Side-chain substitutions in a minibinder against a bacterial AsnC/Lrp ligand-binding domain

Target sequence: MKAYVLIHVRPGSVPEVVRNLRRVGGILEANMTFGPYDVVAVVETTDVNRLGPLVAGEIQPIPGVLDTLTCLVVDPI

Starting binder, 85 residues: SNTYLLNFPIRFYDAERGVEVIAVILIYINKEDVGDDYEKVRRLARELQELIEREKSKARSVRDLEEIAYRIAERVLRERGIRLD

Predicted structure:
């Protein structure tokens, strides 16, 4: 399954945060973005229960990360 | 890559699911049409966010909202010579 993690980052820290995100296992992509959030990370996981620990344990501690919003991809049935 | 990514988080009521959600719409634009002026891109993103917010009540689902957002973005960007990627 895929999720999008939107990341608000301290001004000036975007390149460093993106570099650090790209080293995290389970993150397929991490790119600067424009809008209320500064970075979008695409996360792929086999288990939704691992998404919270990934965000809290691997993403949020990255220096420069101020806040995150996790959006699950849900297909219509 | 040769694109800028714009994000549009929109809070709206999804009538098909019967819940309020935050839908995040992602739009890619061609860097060559805008250049290196990040402040111009930020102003554009803010303008598009406001326009989408004004029309979100017309959406009954995430799919409707995405269609509305894409139509608004295409119109505004075309007027400024900026391609959707």
């Amino acid at each position: 399954m895929k999720a999008y993690v939107l990341i608000h980052v301290r001004p000036g820290s975007v390149p460093e945060v993106v570099r650090n995100l790209r080293r995290v296992g389970g993150i397929l992509e991490a790119n600067m973005t424009f809008g209320p959030y500064d970075v979008v990370a695409v996360v792929e996981t086999t288990d939704v229960n691992r998404l919270g620990p990934l965000v809290a344990g691997e993403i949020q501690p990255i220096p420069g990360v101020l806040d995150t919003l996790t959006c699950l991809v849900v297909d219509p049935i | 890559s040769n694109t800028y990514l714009l994000n549009f988080p929109i809070r709206f009521y999804d009538a098909e699911r019967g819940v309020e959600v935050i839908a995040v719409i992602l739009i890619y634009i061609n860097k060559e049409d805008v250049g290196d002026d990040y402040e111009k891109v930020r102003r554009l993103a803010r303008e598009l966010q406001e326009l989408i917010e004004r029309e979100k009540s017309k959406a009954r689902s995430v799919r409707d909202l995405e269609e509305i957002a894409y139509r608004i973005a295409e119109r505004v960007l075309r007027e400024r010579g900026i391609r959707l990627d």

The target was a bacterial AsnC/Lrp transcription regulator ligand-binding domain-containing protein. The site combined its strand residues Y4, L6, N31, M32, V40 and L69 to L72 with loop residues T33 to Y37 and V74. The starting binder met it with two strands and its first helix. All structures and changes in binding here came from computation, not measurement.

Substitutions refer to the binder, and each trial was compared with the parent sequence, the best design up to that point.

Trial 1, L5I + Q49I, was predicted to bind better and became the parent sequence. In the first strand, I5 kept the backbone hydrogen bond to target F34 and gained contact with N31, but lost V40 and a hydrogen bond to T33. In the first helix, I49 rested against target P36, which glutamine had only grazed. Isoleucine suits both a strand and a nonpolar proline ring, so either substitution may have helped.

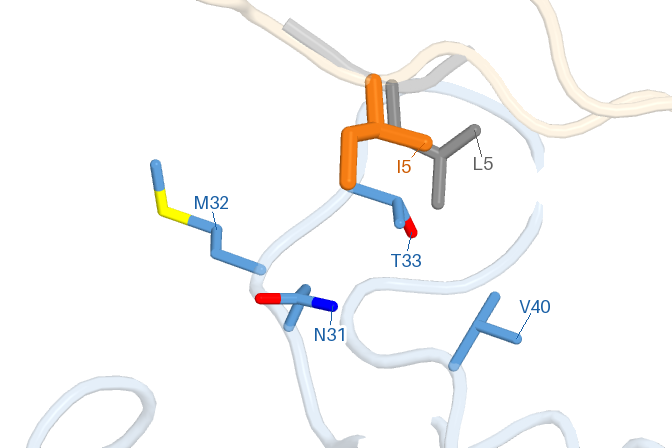
L5I beside target N31, M32, T33 and V40, with the old side chain gray, the new one orange and target residues blue. Only one of the repeated predictions is pictured each time, with dashes for its possible hydrogen bonds; the discussion ignores those that don't recur across predictions.

In trial 2, A15E + R17L, predicted affinity decreased. Loop position 15 had no lasting target contact either way. Binder R17 had touched target V74 and hydrogen-bonded to the D75 backbone, and leucine did neither.

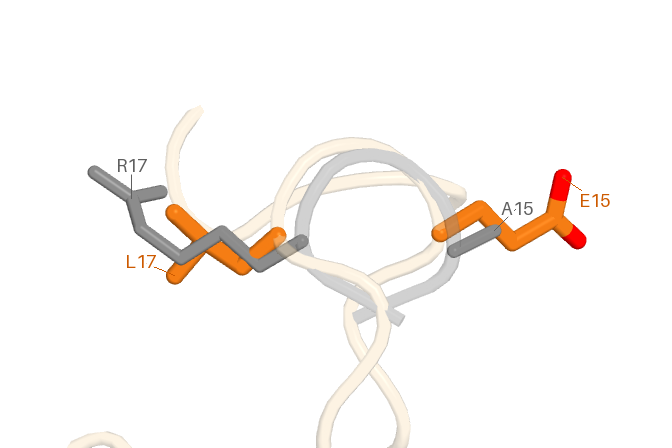
A15E and R17L, with the old binder laid onto the new pose and no target residue near enough to draw.

Trial 3, I5F + R17E, gave a far poorer predicted binder, with no reliable placement on the target. A phenyl ring may have crowded target N31 and T33, while glutamate could not donate arginine's hydrogen bond and might have been repelled by target D75.

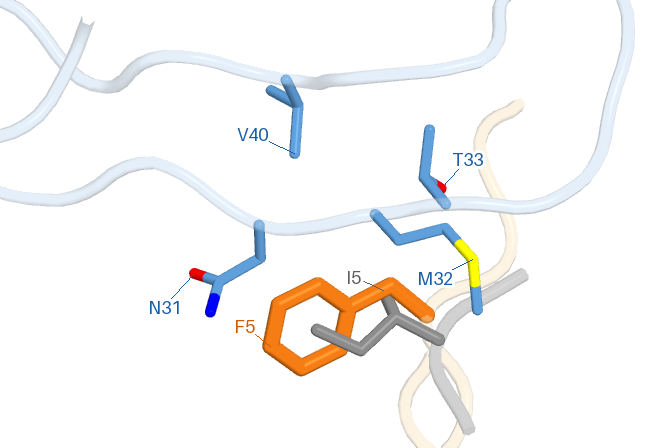
I5F with target N31, M32, T33 and V40.

Trial 4 tested R17L alone, which was disfavored by the calculation. The pose was uncertain, but this substitution evidently did not need A15E to do harm. Arginine's reach toward target V74 and D75 plausibly helped this parent sequence.

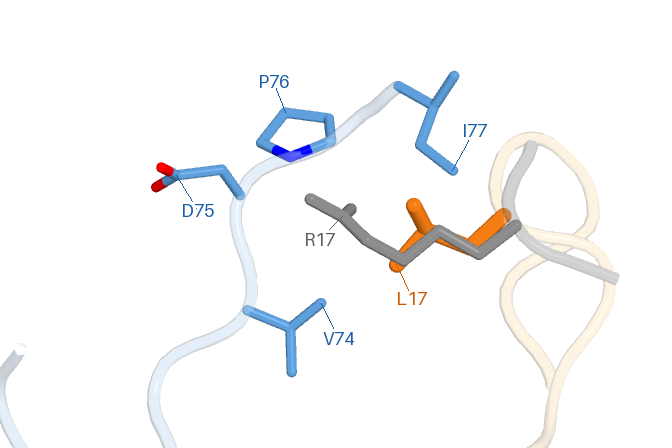
R17L with target V74, D75, P76 and I77.

With V62S + D85S in trial 5, the modelled interface improved, and both were carried forward. Neither position, one in the second helix and one at the C-terminus, touched the target consistently before or after. The contacts did not explain the gain.

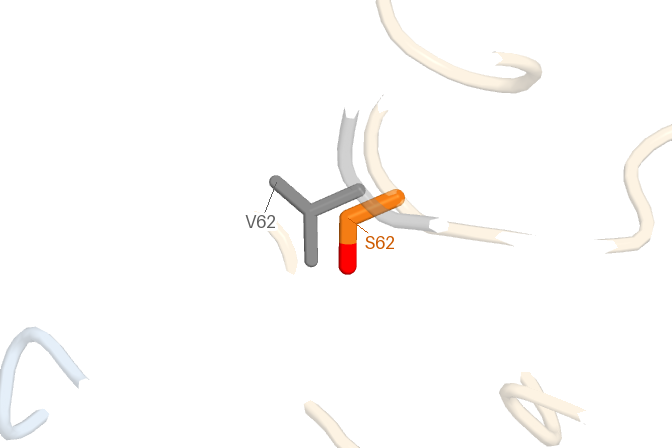
V62S, with no target residue close enough to show.

Trial 6, L26I + A45E, was predicted to bind much worse. No trustworthy pose emerged. Binder L26, in the second strand, had brushed target Y4, and A45, in the first helix, had sat against target F34. A carboxylate pressed against that ring seemed the likelier problem, though the substitutions were not separated.

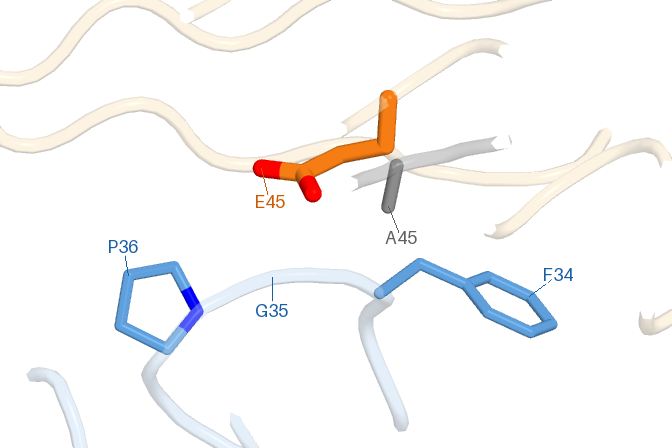
A45E with target F34, G35 and P36.

In trial 7, I22Q increased predicted affinity and joined the parent sequence. Glutamine kept this second-strand position's contacts with target L69 and C71, while the pose shifted and a backbone hydrogen bond formed with target L72. Binder N7 also reached target L6. Since the new bond linked main chains, the side chain probably helped indirectly, by letting the strands align.

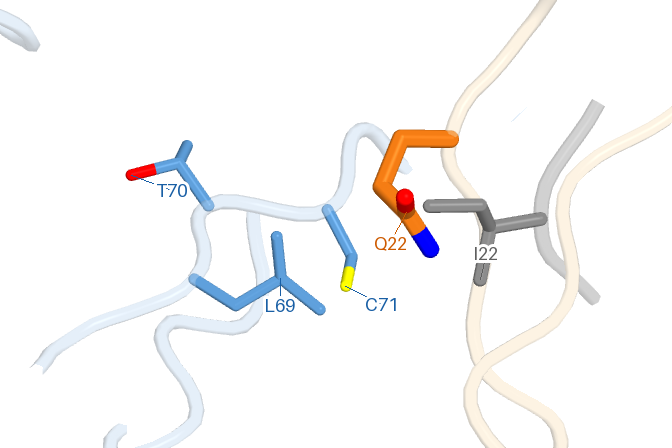
I22Q with target L69, T70 and C71.

The modelled interface deteriorated in trial 8, V41L + E50R, both in the first helix. L41 still touched target F34, and position 50 stayed out of steady contact. However, binder R42 lost F34 and I49 lost target P36, suggesting that the longer leucine or the charge reversal had nudged the helix away.

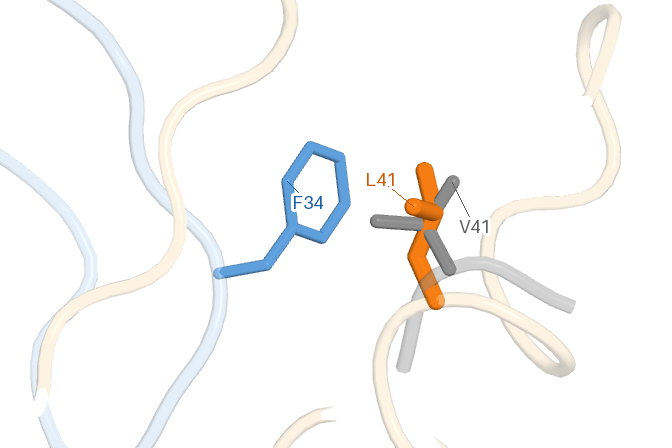
V41L with target F34.

Trial 9, V41Y + A45Y, was strongly disfavored by the calculation. The binder could not be placed with confidence. Binder V41 had contacted target F34, and A45 lay just beside F34 and G35. Two tyrosines a helical turn apart probably left too little room for that loop.

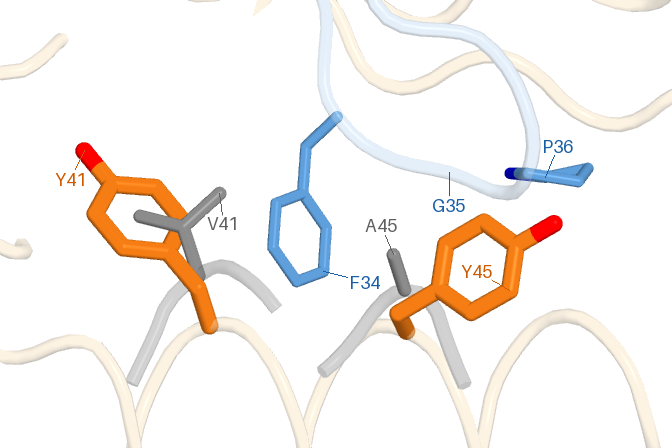
V41Y and A45Y with target F34, G35 and P36.

I5R + R17K, trial 10, was a poorer predicted binder. R5 preserved the contacts with target N31 and T33 and the backbone bond to F34, but binder R42 lost F34. Position 17 had no stable contact in the current parent sequence or as lysine. Arginine may have braced the first strand less well than isoleucine, though the contacts left the cause unclear.

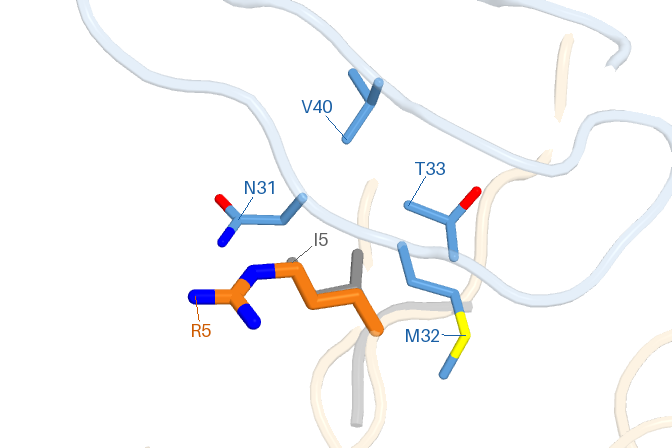
I5R with target N31, M32, T33 and V40.

Trial 11, L65I, left predicted affinity essentially unchanged and was not kept. This exchange of similar hydrophobic residues lay in the second helix, where neither engaged the target.

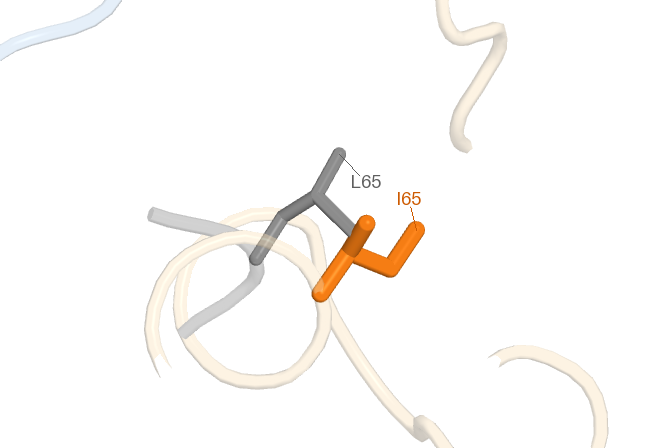
L65I, with no target residue within drawing range.

Predicted affinity fell sharply in trial 12, P9D + Q22F, and the pose became unreliable. Binder P9 had nestled among target L6, P36 and Y37, a largely nonpolar setting ill suited to aspartate. Phenylalanine at 22 may also have disturbed the backbone pairing with target L72.

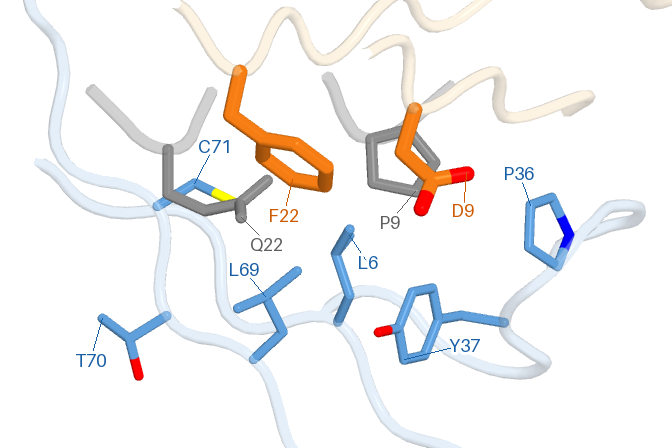
P9D and Q22F with target L6, P36, Y37, L69, T70 and C71.

Trial 13, Y4S + L26M, was predicted to bind far worse. Binder Y4 had lain against target F34, which the small serine scarcely reached. M26 kept target Y4 and added V40, but binder N7 lost its nonpolar contacts with target L6 and T33. Removing the aromatic ring was a plausible cause, although it was not tested alone.

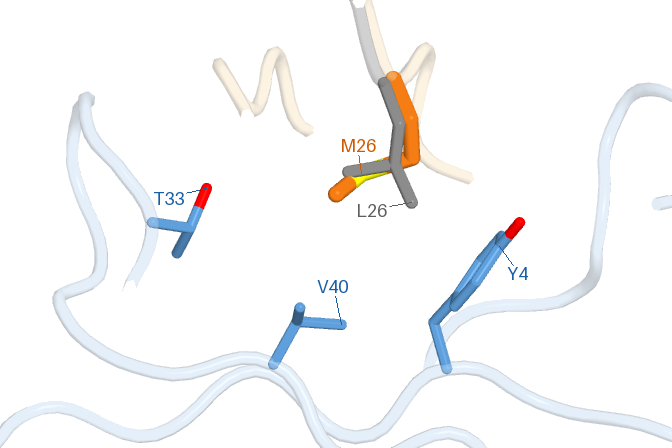
L26M with target Y4, T33 and V40.

With L6A in trial 14, the modelled interface deteriorated greatly. Both leucine and alanine only skimmed target F34, yet contacts vanished elsewhere: binder N7 with target G35, binder Y38 with target M32, and binder I49 with target P36. The leucine probably supported the binder's own fold, holding strand and helix in position around the target loop.

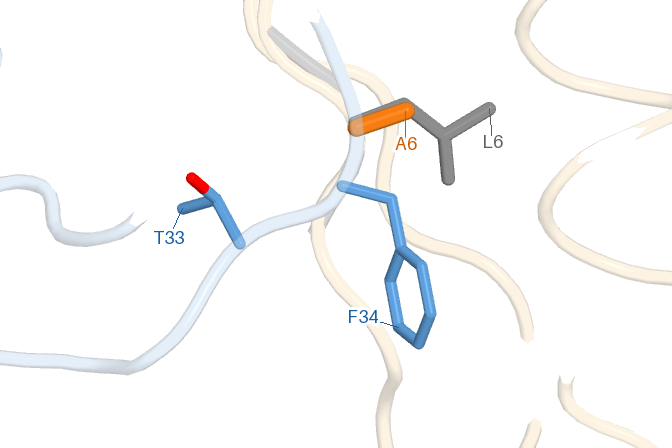
L6A with target T33 and F34.

Trial 15, Y38H + V41A, made little difference to predicted binding, so the parent sequence stayed. H38 retained tyrosine's contacts with target M32 and F34, A41 still touched F34, and binder L6 made fuller contact with that ring. The helix apparently tolerated this smaller pair.

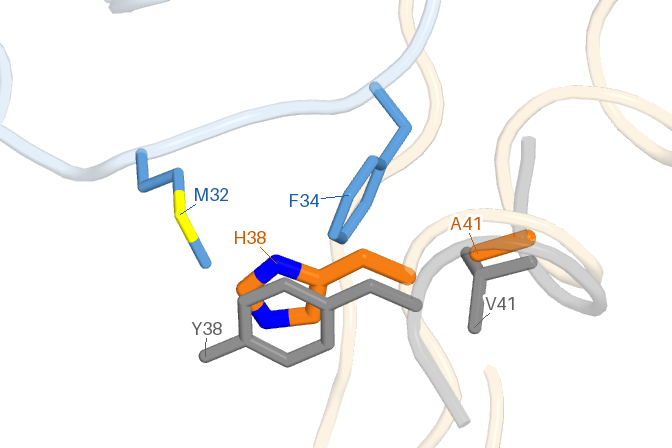
Y38H and V41A with target M32 and F34.

The calculation heavily disfavored L6E + V24R in trial 16 and found no dependable pose. Binder V24, in the second strand, had contacted target Y4, L6 and C71, a hydrophobic patch with little to offer a long, charged arginine. Glutamate also replaced the leucine whose shortening had already proved costly, so either could have been responsible.

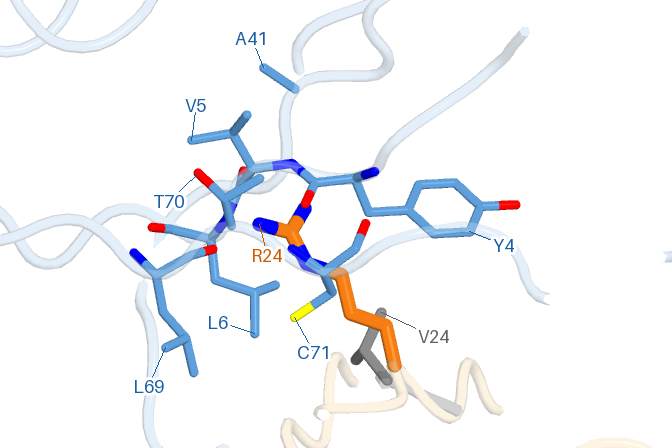
V24R, with the variant laid onto the earlier design's pose, beside target Y4, V5, L6, A41, L69, T70 and C71.

N7E, in trial 17, was predicted to bind about as well as the parent sequence and was not adopted. Glutamate kept hydrogen bonds to target T33 and the Y37 backbone, along with the main-chain pairing to F34. It lost asparagine's additional bond to the F34 backbone but gained nonpolar contact with Y37, perhaps an even trade.

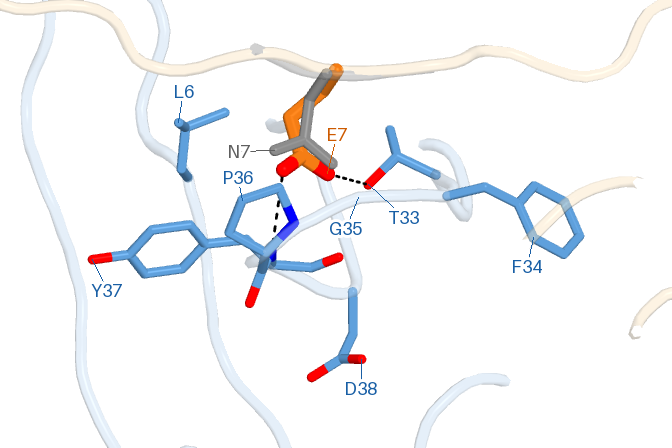
N7E with target L6 and T33 through D38.

Trial 18, Q22L + Y38R, produced a much poorer predicted binder. L22 still touched target L69 and C71, but the backbone bond to L72 disappeared, and R38 held target F34 while losing M32. The pose shifted, and binder V24 and L26 both left target Y4. Either substitution could have loosened the fit, although leucine, like the original isoleucine, lacked the pairing seen with glutamine.

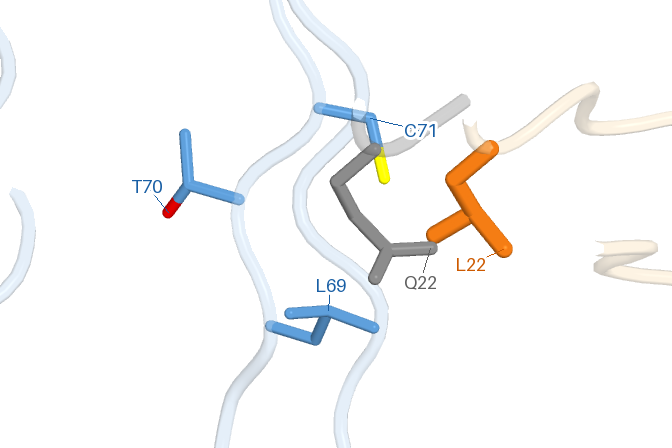
Q22L with target L69, T70 and C71.

The best design was therefore the one from trial 7, carrying L5I + I22Q + Q49I + V62S + D85S. It was predicted to bind far better than the start, with a confidently modelled interface.

Final sequence: SNTYILNFPIRFYDAERGVEVQAVILIYINKEDVGDDYEKVRRLARELIELIEREKSKARSSRDLEEIAYRIAERVLRERGIRLS

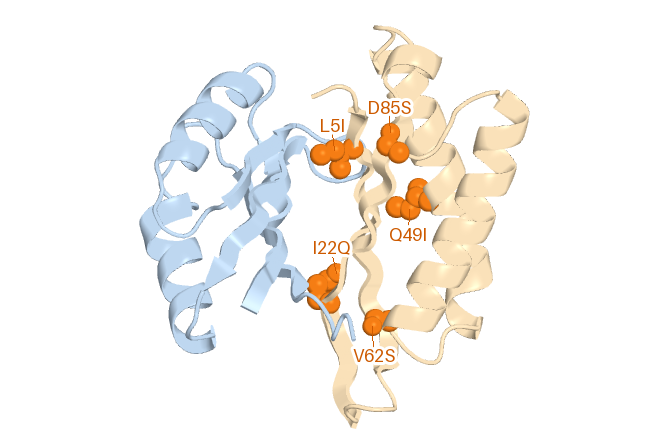
The final complex, with the target pale blue, the binder pale orange and side chains that differ from the start as orange spheres.

The predictions favored a binder that paired its backbone with target F34 and L72 and enclosed the F34 ring. In the first strand, that meant aromatic Y4, branched I5, a full-sized hydrophobic L6, asparagine or glutamate at 7 for hydrogen bonding, and P9 against target L6, P36 and Y37. In the second strand, glutamine was preferred at 22, while nonpolar V24 and L26 covered the patch formed by target Y4, L6 and C71. The first helix did best with a ring at 38 beside target M32, small residues at 41 and 45, R42 against target F34, and I49 against target P36.

The calculations argued against shortening binder L6, or putting leucine at 17 where arginine could reach the target. They also disfavored variants with bulk at 5, 41 or 45, a lost ring at 4, or charge at 6, 9, 24 or 45, though those warnings came from paired substitutions and were less certain for any single position.